A nanobody against a bacterial DUF4440 domain-containing protein

This site on a bacterial DUF4440 domain-containing protein sets nonpolar helical side chains among acidic and basic ones. A binder must cover the nonpolar surface while finding partners for the charges it shields from water. All structures and effects described here are computed, with each predicted complex assessed at its interface, and none is measured.

Target: MFFTKNKKNVRTFFLITLFATGMLINATAQNHNSEMEAQIKKVILDAEKAAAERNTEALEQLLHQDYRVIANRFKGSTGTTIMSREMYLDLMEAGKIGGTPYATDFKNILVHDHTATVELLWKANGKAAMHKFLALVQDENNQWKIISDVPVVL

Starting nanobody: QVQLQESGGGLVQPGGSLRLSCAASGRTISDASGSWFRQAPGKEREFVAVANGDGGSTFYADSVQGRFTVSRDDAKNTVYLQMNSLKPEDTAVYYCAIQAKTPSGRREKYWGQGTQVTVSA

Backbone model:
Amino acid sequence: MFFTKNKKNVRTFFLITLFATGMLINATAQNHNSEMEAQIKKVILDAEKAAAERNTEALEQLLHQDYRVIANRFKGSTGTTIMSREMYLDLMEAGKIGGTPYATDFKNILVHDHTATVELLWKANGKAAMHKFLALVQDENNQWKIISDVPVVL
Amino acid sequence: QVQLQESGGGLVQPGGSLRLSCAASGRTISDASGSWFRQAPGKEREFVAVANGDGGSTFYADSVQGRFTVSRDDAKNTVYLQMNSLKPEDTAVYYCAIQAKTPSGRREKYWGQGTQVTVSA
Repeated sequence: MFFTKNKKNVRTFFLITLFATGMLINATAQNHNSEMEAQIKKVILDAEKAAAERNTEALEQLLHQDYRVIANRFKGSTGTTIMSREMYLDLMEAGKIGGTPYATDFKNILVHDHTATVELLWKANGKAAMHKFLALVQDENNQWKIISDVPVVL
Repeated sequence: QVQLQESGGGLVQPGGSLRLSCAASGRTISDASGSWFRQAPGKEREFVAVANGDGGSTFYADSVQGRFTVSRDDAKNTVYLQMNSLKPEDTAVYYCAIQAKTPSGRREKYWGQGTQVTVSA
């Protein structure tokens, strides 16, 4: 009788512990996804601040080494231009691009494993100025880096 | 160890043409961004043109668009600037720049010593 009562208490405790452990695992997974989104947003916002200041040293740290801007029919052009990280940073140092602060409105963030895609709007003077599609990857040190930027001027 | 040697500068009348060359040594530049900058007396260095190594994309400053052409010959490890319809305001020292990456992805930037272009009646 006493031994059977102790087994029921152990089984009840085990089931409660397993349920609580399951809830903790799920809560940890949701926090991990929220942390990844926050890291991705921070990388993007830091890169936008660096671009507004034309701080190419800071920007180099946030861009993947194989970063590309893919400008398709940009500002009424008829073709596709692919700008390497090196060319992008050269043009920024030269004052040809960058130097404009925008307000960012994140529309969609999709994280899968070590890769993310982001849709956002840049706003200036209360109006949408540019629609952007970004890709990000984690590097070998698990740091999120921007690897592509597909801008659409509105 | 990477060296850039500009050549082809000189004195030219308004409306004339010059072709600048930038020969690189100590590194292959086919995967690098090759660019031209200029600096007039008392002014900051300004961007002129760039040729990308990954497909021949080019960009120009608004002031030279349609008059200047940047090109490259990767077999000769050389970047060129063809300057047509030259104006007095094009008078400057012209600098070649190469922006590349190391195998680890770190950015490297190299400058030439410059070549003088003078456009004068």

Numbering runs sequentially along each chain, and all mutations are in the binder. Its CDR2 loop initially lies against target M87 and L91, while CDR3 reaches target E60, R85, E86, D90 and E93. Each design is compared with the baseline, the best sequence up to that point.

1. With D54E in CDR2 and Q99K/A100V/R107Y in CDR3, the predicted hold on the target loosens. No reliable pose emerges, so the new contacts are unknown. In the baseline, D54 pairs with target R68, Q99 lies against target E86 and D90, and R107 forms salt bridges to target E60 and E93. Tyrosine cannot supply that charge, though any of the mutations could contribute. The baseline stands.

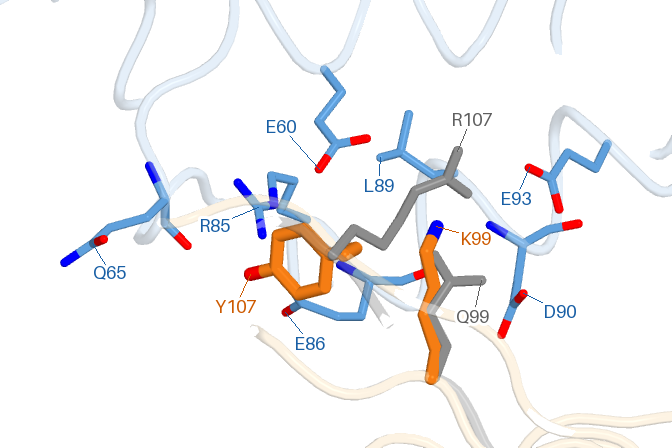
R107Y and Q99K near target E60, E86, D90 and E93, with the variant laid onto the earlier pose, old side chains gray, new ones orange and target residues blue. In every panel, a dashed line is a polar contact in that particular model; the text counts only contacts that most of the models share.

2. Introduced into CDR2 of the baseline, N52W produces a predicted gain in binding. Asparagine hydrogen-bonds to target S84 and the backbone of target I82. Tryptophan instead covers target M87, D90 and L91 and hydrogen-bonds to D90, so a ring bearing a donor appears to suit this mixed surface. The pose shifts, bringing binder F59 against target A94 and K96, and binder R107 into salt bridges with target E86 and D90. This becomes the baseline.

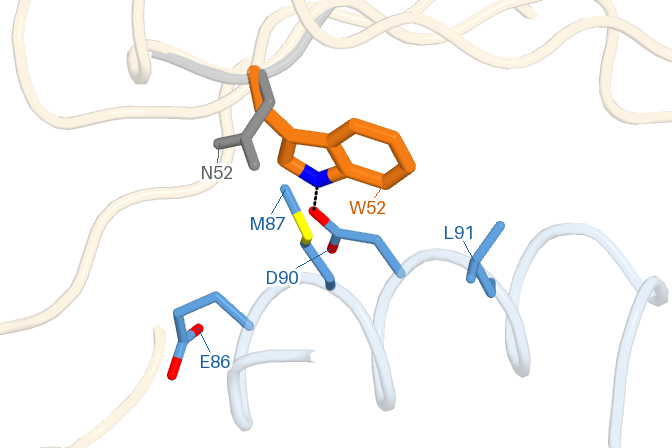
N52W beside target E86, M87, D90 and L91, with the old binder laid onto the new pose.

3. In the D54E/F59Y/R107G variant, the modelled interaction is greatly weakened. The complex cannot be placed with confidence. Glycine removes the CDR3 side chain that lay against target E60 and L89, while tyrosine adds a hydroxyl to the CDR2 ring beside target L91 and A94. Either could be costly, whereas D54 had no stable contact to lose. None is kept.

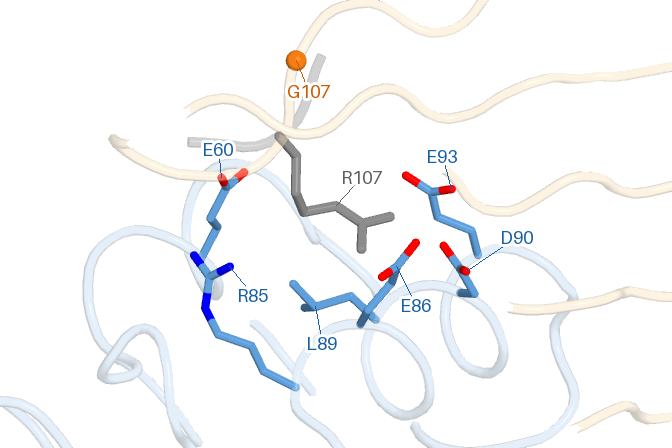
R107G with target E60, R85, E86, L89, D90 and E93.

4. With V50N in CDR2 and P103S/G105R/R107Y in CDR3, the computed hold slackens. The binder adopts a different pose, with Y107 against target A52 and E53, and the backbone at 105 bonded to target R54 instead of R85. N50 and S103 make little contact. The original CDR3 contacts may depend on the residues replaced, and the baseline is retained.

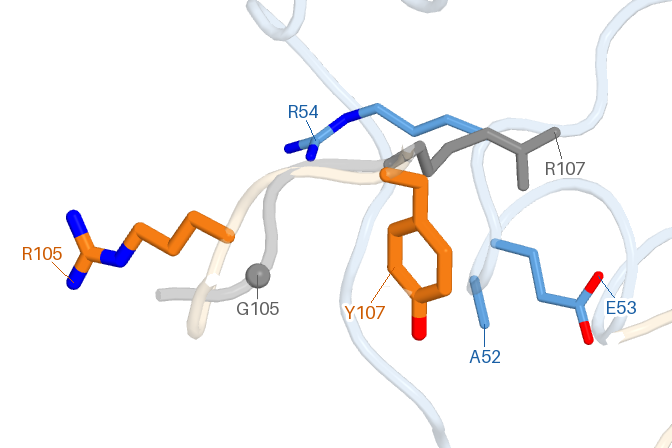
R107Y and G105R near target A52, E53 and R54, with the old binder laid onto the new pose.

5. Placed in the baseline, W52H/Q99K/R107L/K109R yields a predicted gain in binding. In CDR2, histidine keeps the hydrogen bond to target D90 and rests against target E86 and M87. In CDR3, K99 turns a glancing contact into a salt bridge with D90, and R109 preserves the bridge to target E93. L107 gives up arginine's salt bridges but keeps the backbone bond to target E60, nestling against E60 and R85. Framework Y60 and D62 also engage target K96. Lysine plausibly takes over the pairing with D90 while leucine supplies packing, but the effects are not separable. All are carried forward.

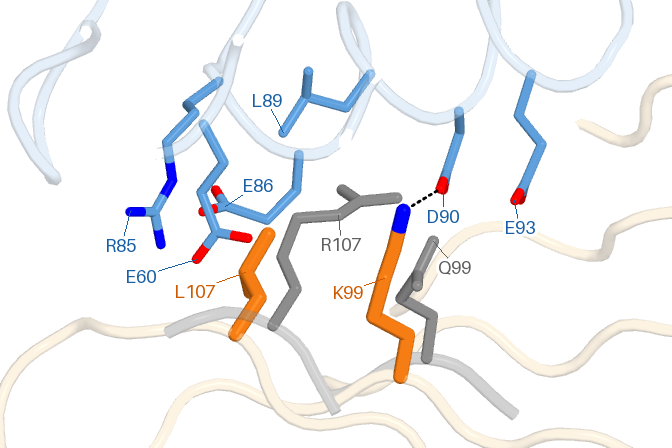
R107L and Q99K among target E60, R85, E86, L89, D90 and E93.

6. In the L107Y variant, the predicted interaction is much weaker. Tyrosine lies against target E86, losing leucine's contacts with target E60 and R85, including the backbone bond. Nearby binder G105 also loses its backbone bonds to target Q65 and R85. Since this mutation comes alone, it suggests that the bulky ring dislodges this stretch of CDR3. Leucine stays.

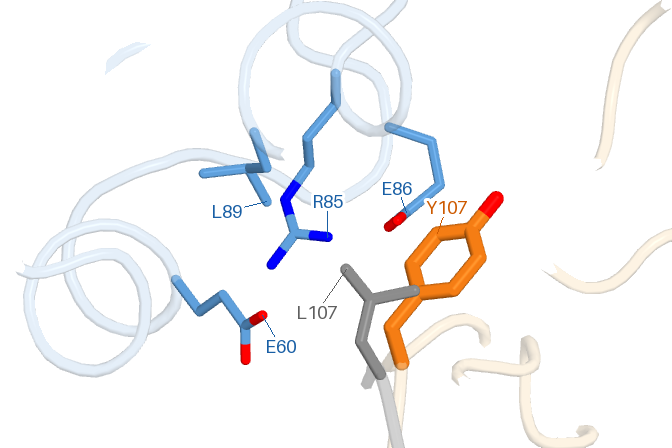
L107Y beside target E60, R85, E86 and L89.

7. With H52T/G55R/S57K in CDR2 and L107R in CDR3, the modelled hold loosens sharply. Threonine touches target M87 and D90 but lacks histidine's hydrogen bond. K57 leans on M87, and R55 finds no steady partner. R107 regains its salt bridge to D90, and binder K99 gains one to target E93. These added ion pairs apparently fail to offset the other changes, and the baseline stands.

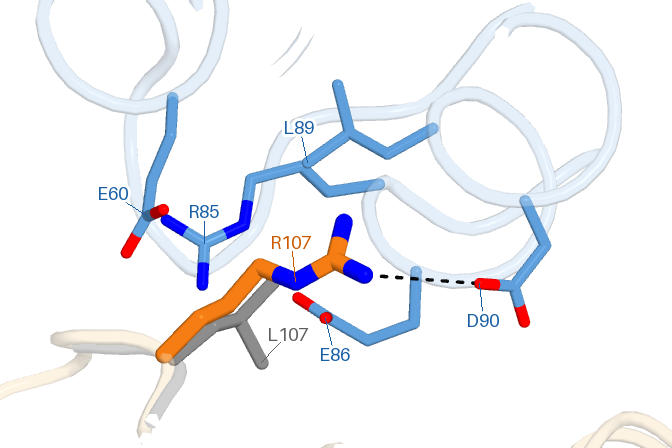
L107R with target E60, R85, E86, L89 and D90.

8. Added to the baseline, V50T/T102L produces a computed gain in binding. Threonine in CDR2 grazes target D90 and E93, where valine grazed only D90. Position 102 in CDR3 has no stable target contact before or after. A hydroxyl may sit more comfortably than a methyl beside these acids, but the contacts do not explain the gain. Both mutations are kept.

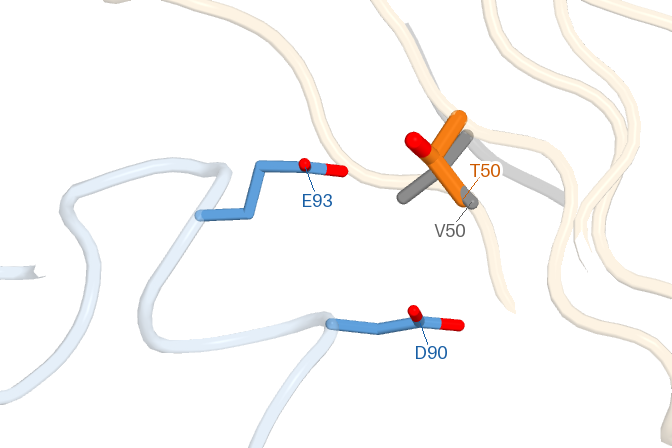
V50T near target D90 and E93.

9. In the G53P/D54E/S57A variant, all within CDR2, the predicted interaction is strengthened. D54 only brushes target M87, whereas the longer glutamate hydrogen-bonds to target S84, despite approaching the like charge of target E86. A57 skims M87 as serine did, and P53 makes no steady contact, though it may stiffen the loop. D54E also appeared in designs 1 and 3, so any benefit may depend on its neighbours. This is the new baseline.

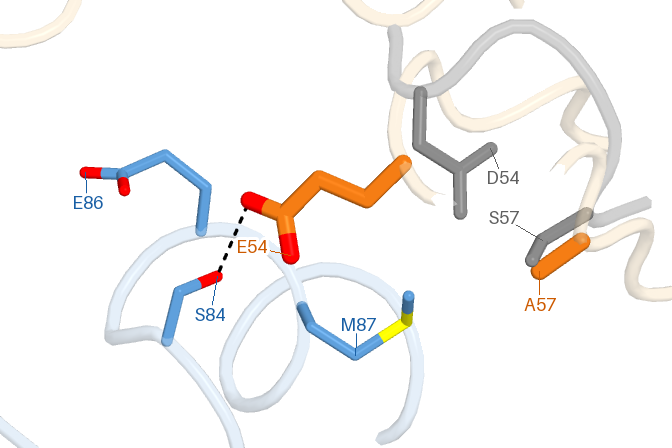
D54E and S57A beside target S84, E86 and M87.

10. With S35I in CDR1 and E54K/F59S in CDR2, the predicted hold becomes far looser. No dependable pose is found. Serine removes the ring that covers target M87, D90, L91 and A94, a likely cost. Lysine also reverses the charge of the residue bonded to target S84, and isoleucine adds bulk near target E93. None is adopted.

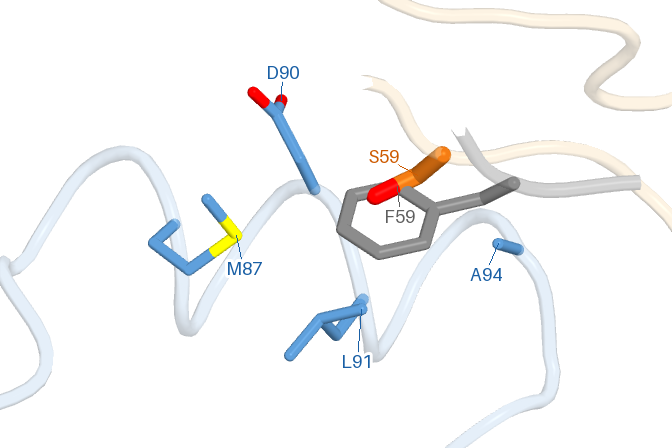
F59S with target M87, D90, L91 and A94.

11. Introduced into the baseline, S33D/G105P/L107M produces a large predicted loss in binding. The pose is uncertain, so explanations rest on the old contacts. In CDR1, aspartate puts a negative charge where serine hydrogen-bonds to target D90. In CDR3, proline restricts the backbone that bonds to target Q65 and R85 and removes its amide hydrogen. The milder change to methionine cannot be judged separately. The baseline remains.

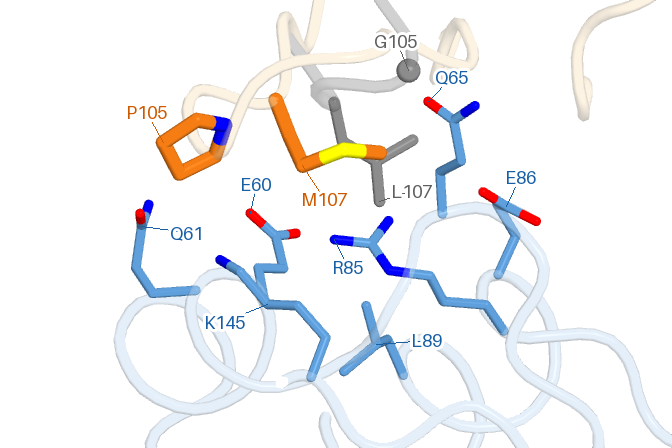
L107M and G105P near target E60, Q65, R85, E86 and L89.

12. In the T50S/H52F/K101E variant, the computed interaction is severely weakened. The model settles on no trustworthy pose. In CDR2, serine trims a marginal contact, while phenylalanine keeps a ring but cannot hydrogen-bond to target D90 as histidine and tryptophan do. In CDR3, glutamate might relieve repulsion from target R85, yet it adds acid to an already acidic site. All are discarded.

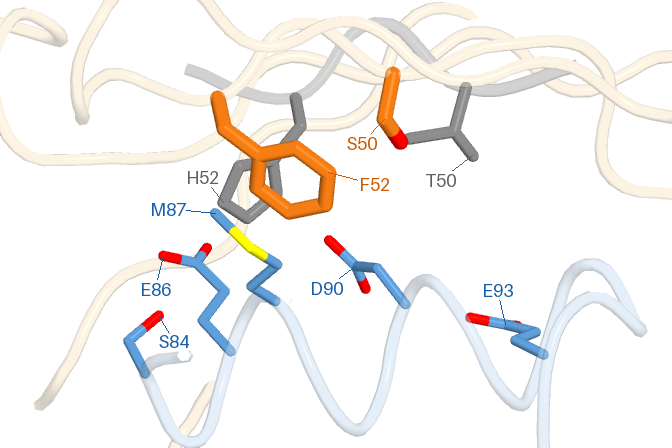
H52F and T50S among target S84, E86, M87, D90 and E93.

13. With E54D/F59L in CDR2 and G105A/L107N in CDR3, the expected hold loosens considerably. The shorter D54 loses target S84, and L59 no longer reaches target M87. A105 touches target Q65 but loses the backbone bond to it. N107 adds hydrogen bonds to target E60 and E86 while giving up contact with R85. The new polar bonds seem insufficient to repay these losses, and the baseline stands.

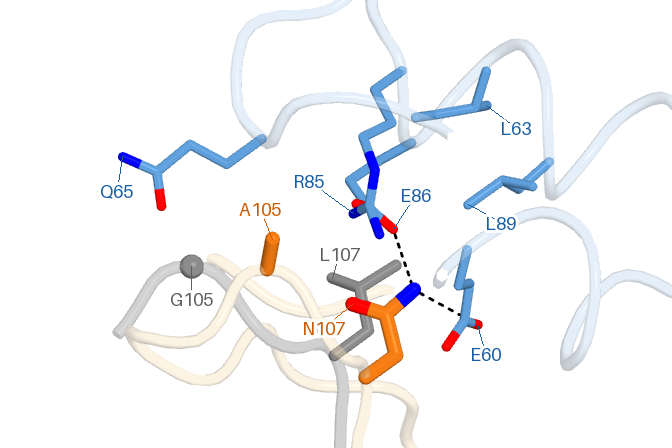
L107N and G105A near target E60, Q65, R85, E86 and L89.

14. Made alone in CDR3, L107D produces a large modelled loss in binding. Aspartate keeps the backbone bond to target E60 and forms a salt bridge with target R85, but sits close to the like charges of target E60 and E86. Binder K101 gains contacts with target Q65 and E86, while binder G105 loses its bond to Q65. Repulsion and the loss of leucine's nonpolar surface probably outweigh the new pairings. Leucine is retained.

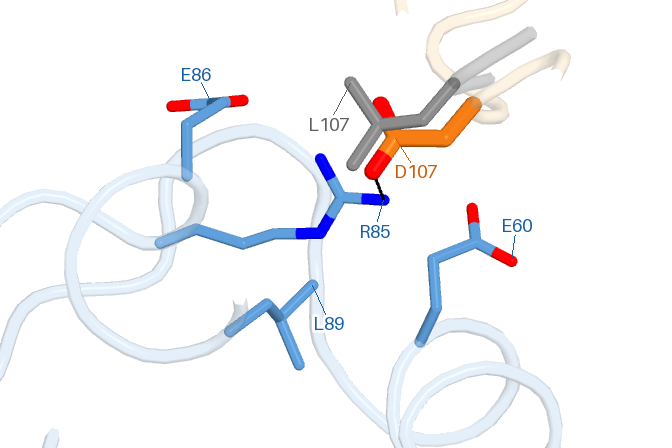
L107D beside target E60, R85, E86 and L89.

15. In the F59M/L107Y/R109K variant, the predicted interaction is greatly diminished. No credible pose is obtained. L107Y, already damaging alone, may be explanation enough. Methionine also replaces the flat CDR2 ring over target M87 and L91, whereas lysine at 109 paired with target E93 in earlier baselines and is less suspect. Nothing is carried forward.

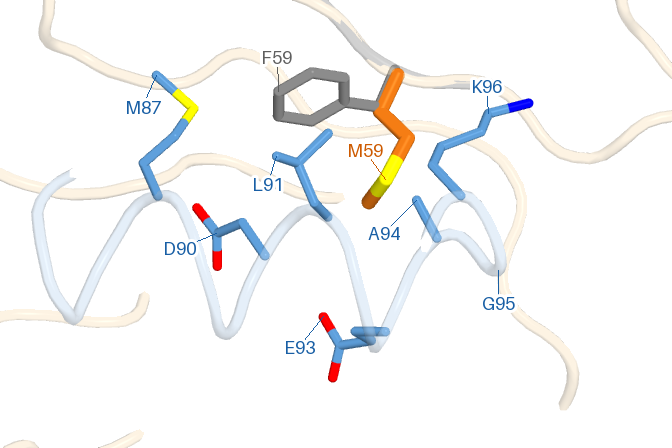
F59M near target M87, D90, L91 and A94, with the variant laid onto the earlier pose.

16. With T50I/F59L in CDR2 and S104R/L107T in CDR3, the computed hold weakens markedly. I50 presses a nonpolar group against target D90, and L59 loses target M87 and A94. T107 hydrogen-bonds to target E60 but no longer lies against R85. R104 reaches target E140 with a new salt bridge, which apparently cannot compensate for the reduced packing at 59 and 107. The baseline is unchanged.

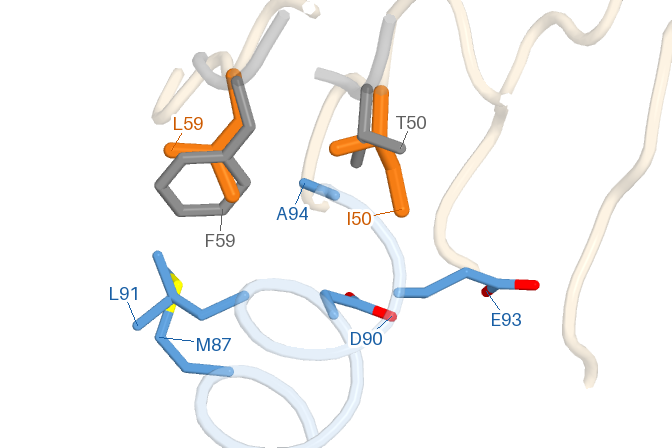
F59L and T50I with target M87, D90, L91, E93 and A94.

The best sequence is design 9, which carries V50T/N52H/G53P/D54E/S57A/Q99K/T102L/R107L/K109R. Its interface is modelled with confidence, and its predicted binding is far better than that of the starting nanobody.

Final nanobody: QVQLQESGGGLVQPGGSLRLSCAASGRTISDASGSWFRQAPGKEREFVATAHPEGGATFYADSVQGRFTVSRDDAKNTVYLQMNSLKPEDTAVYYCAIKAKLPSGRLERYWGQGTQVTVSA

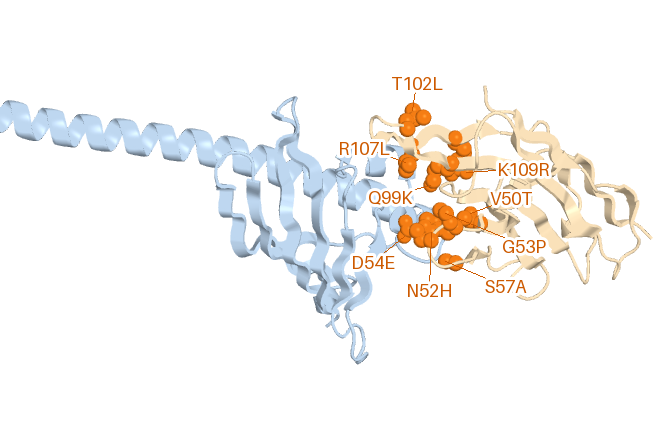
The final complex, with the target pale blue, the binder pale orange and side chains that differ from the start shown as orange spheres.

The predictions favor a binder that covers the helical face with rings and meets its acids with donors and cations. Binder F59 spans target M87, D90, L91 and A94. Position 52 suits a ring that can hydrogen-bond to target D90, an acid also served by binder S33 and K99. Binder R109 pairs with target E93, D62 with target K96, and E54 reaches target S84. In CDR3, the predictions favor glycine at 105, whose backbone bonds to target Q65 and R85, and leucine at 107, between target E60 and R85.

The clearest changes to avoid are tyrosine and aspartate at 107, each predicted to be very costly alone. Replacing F59 or G105, or losing the hydrogen bond from 52, also accompanies predicted losses, though only in combination with other mutations. Extra salt bridges do not reliably improve predicted binding when they come at the expense of this packing and backbone bonding.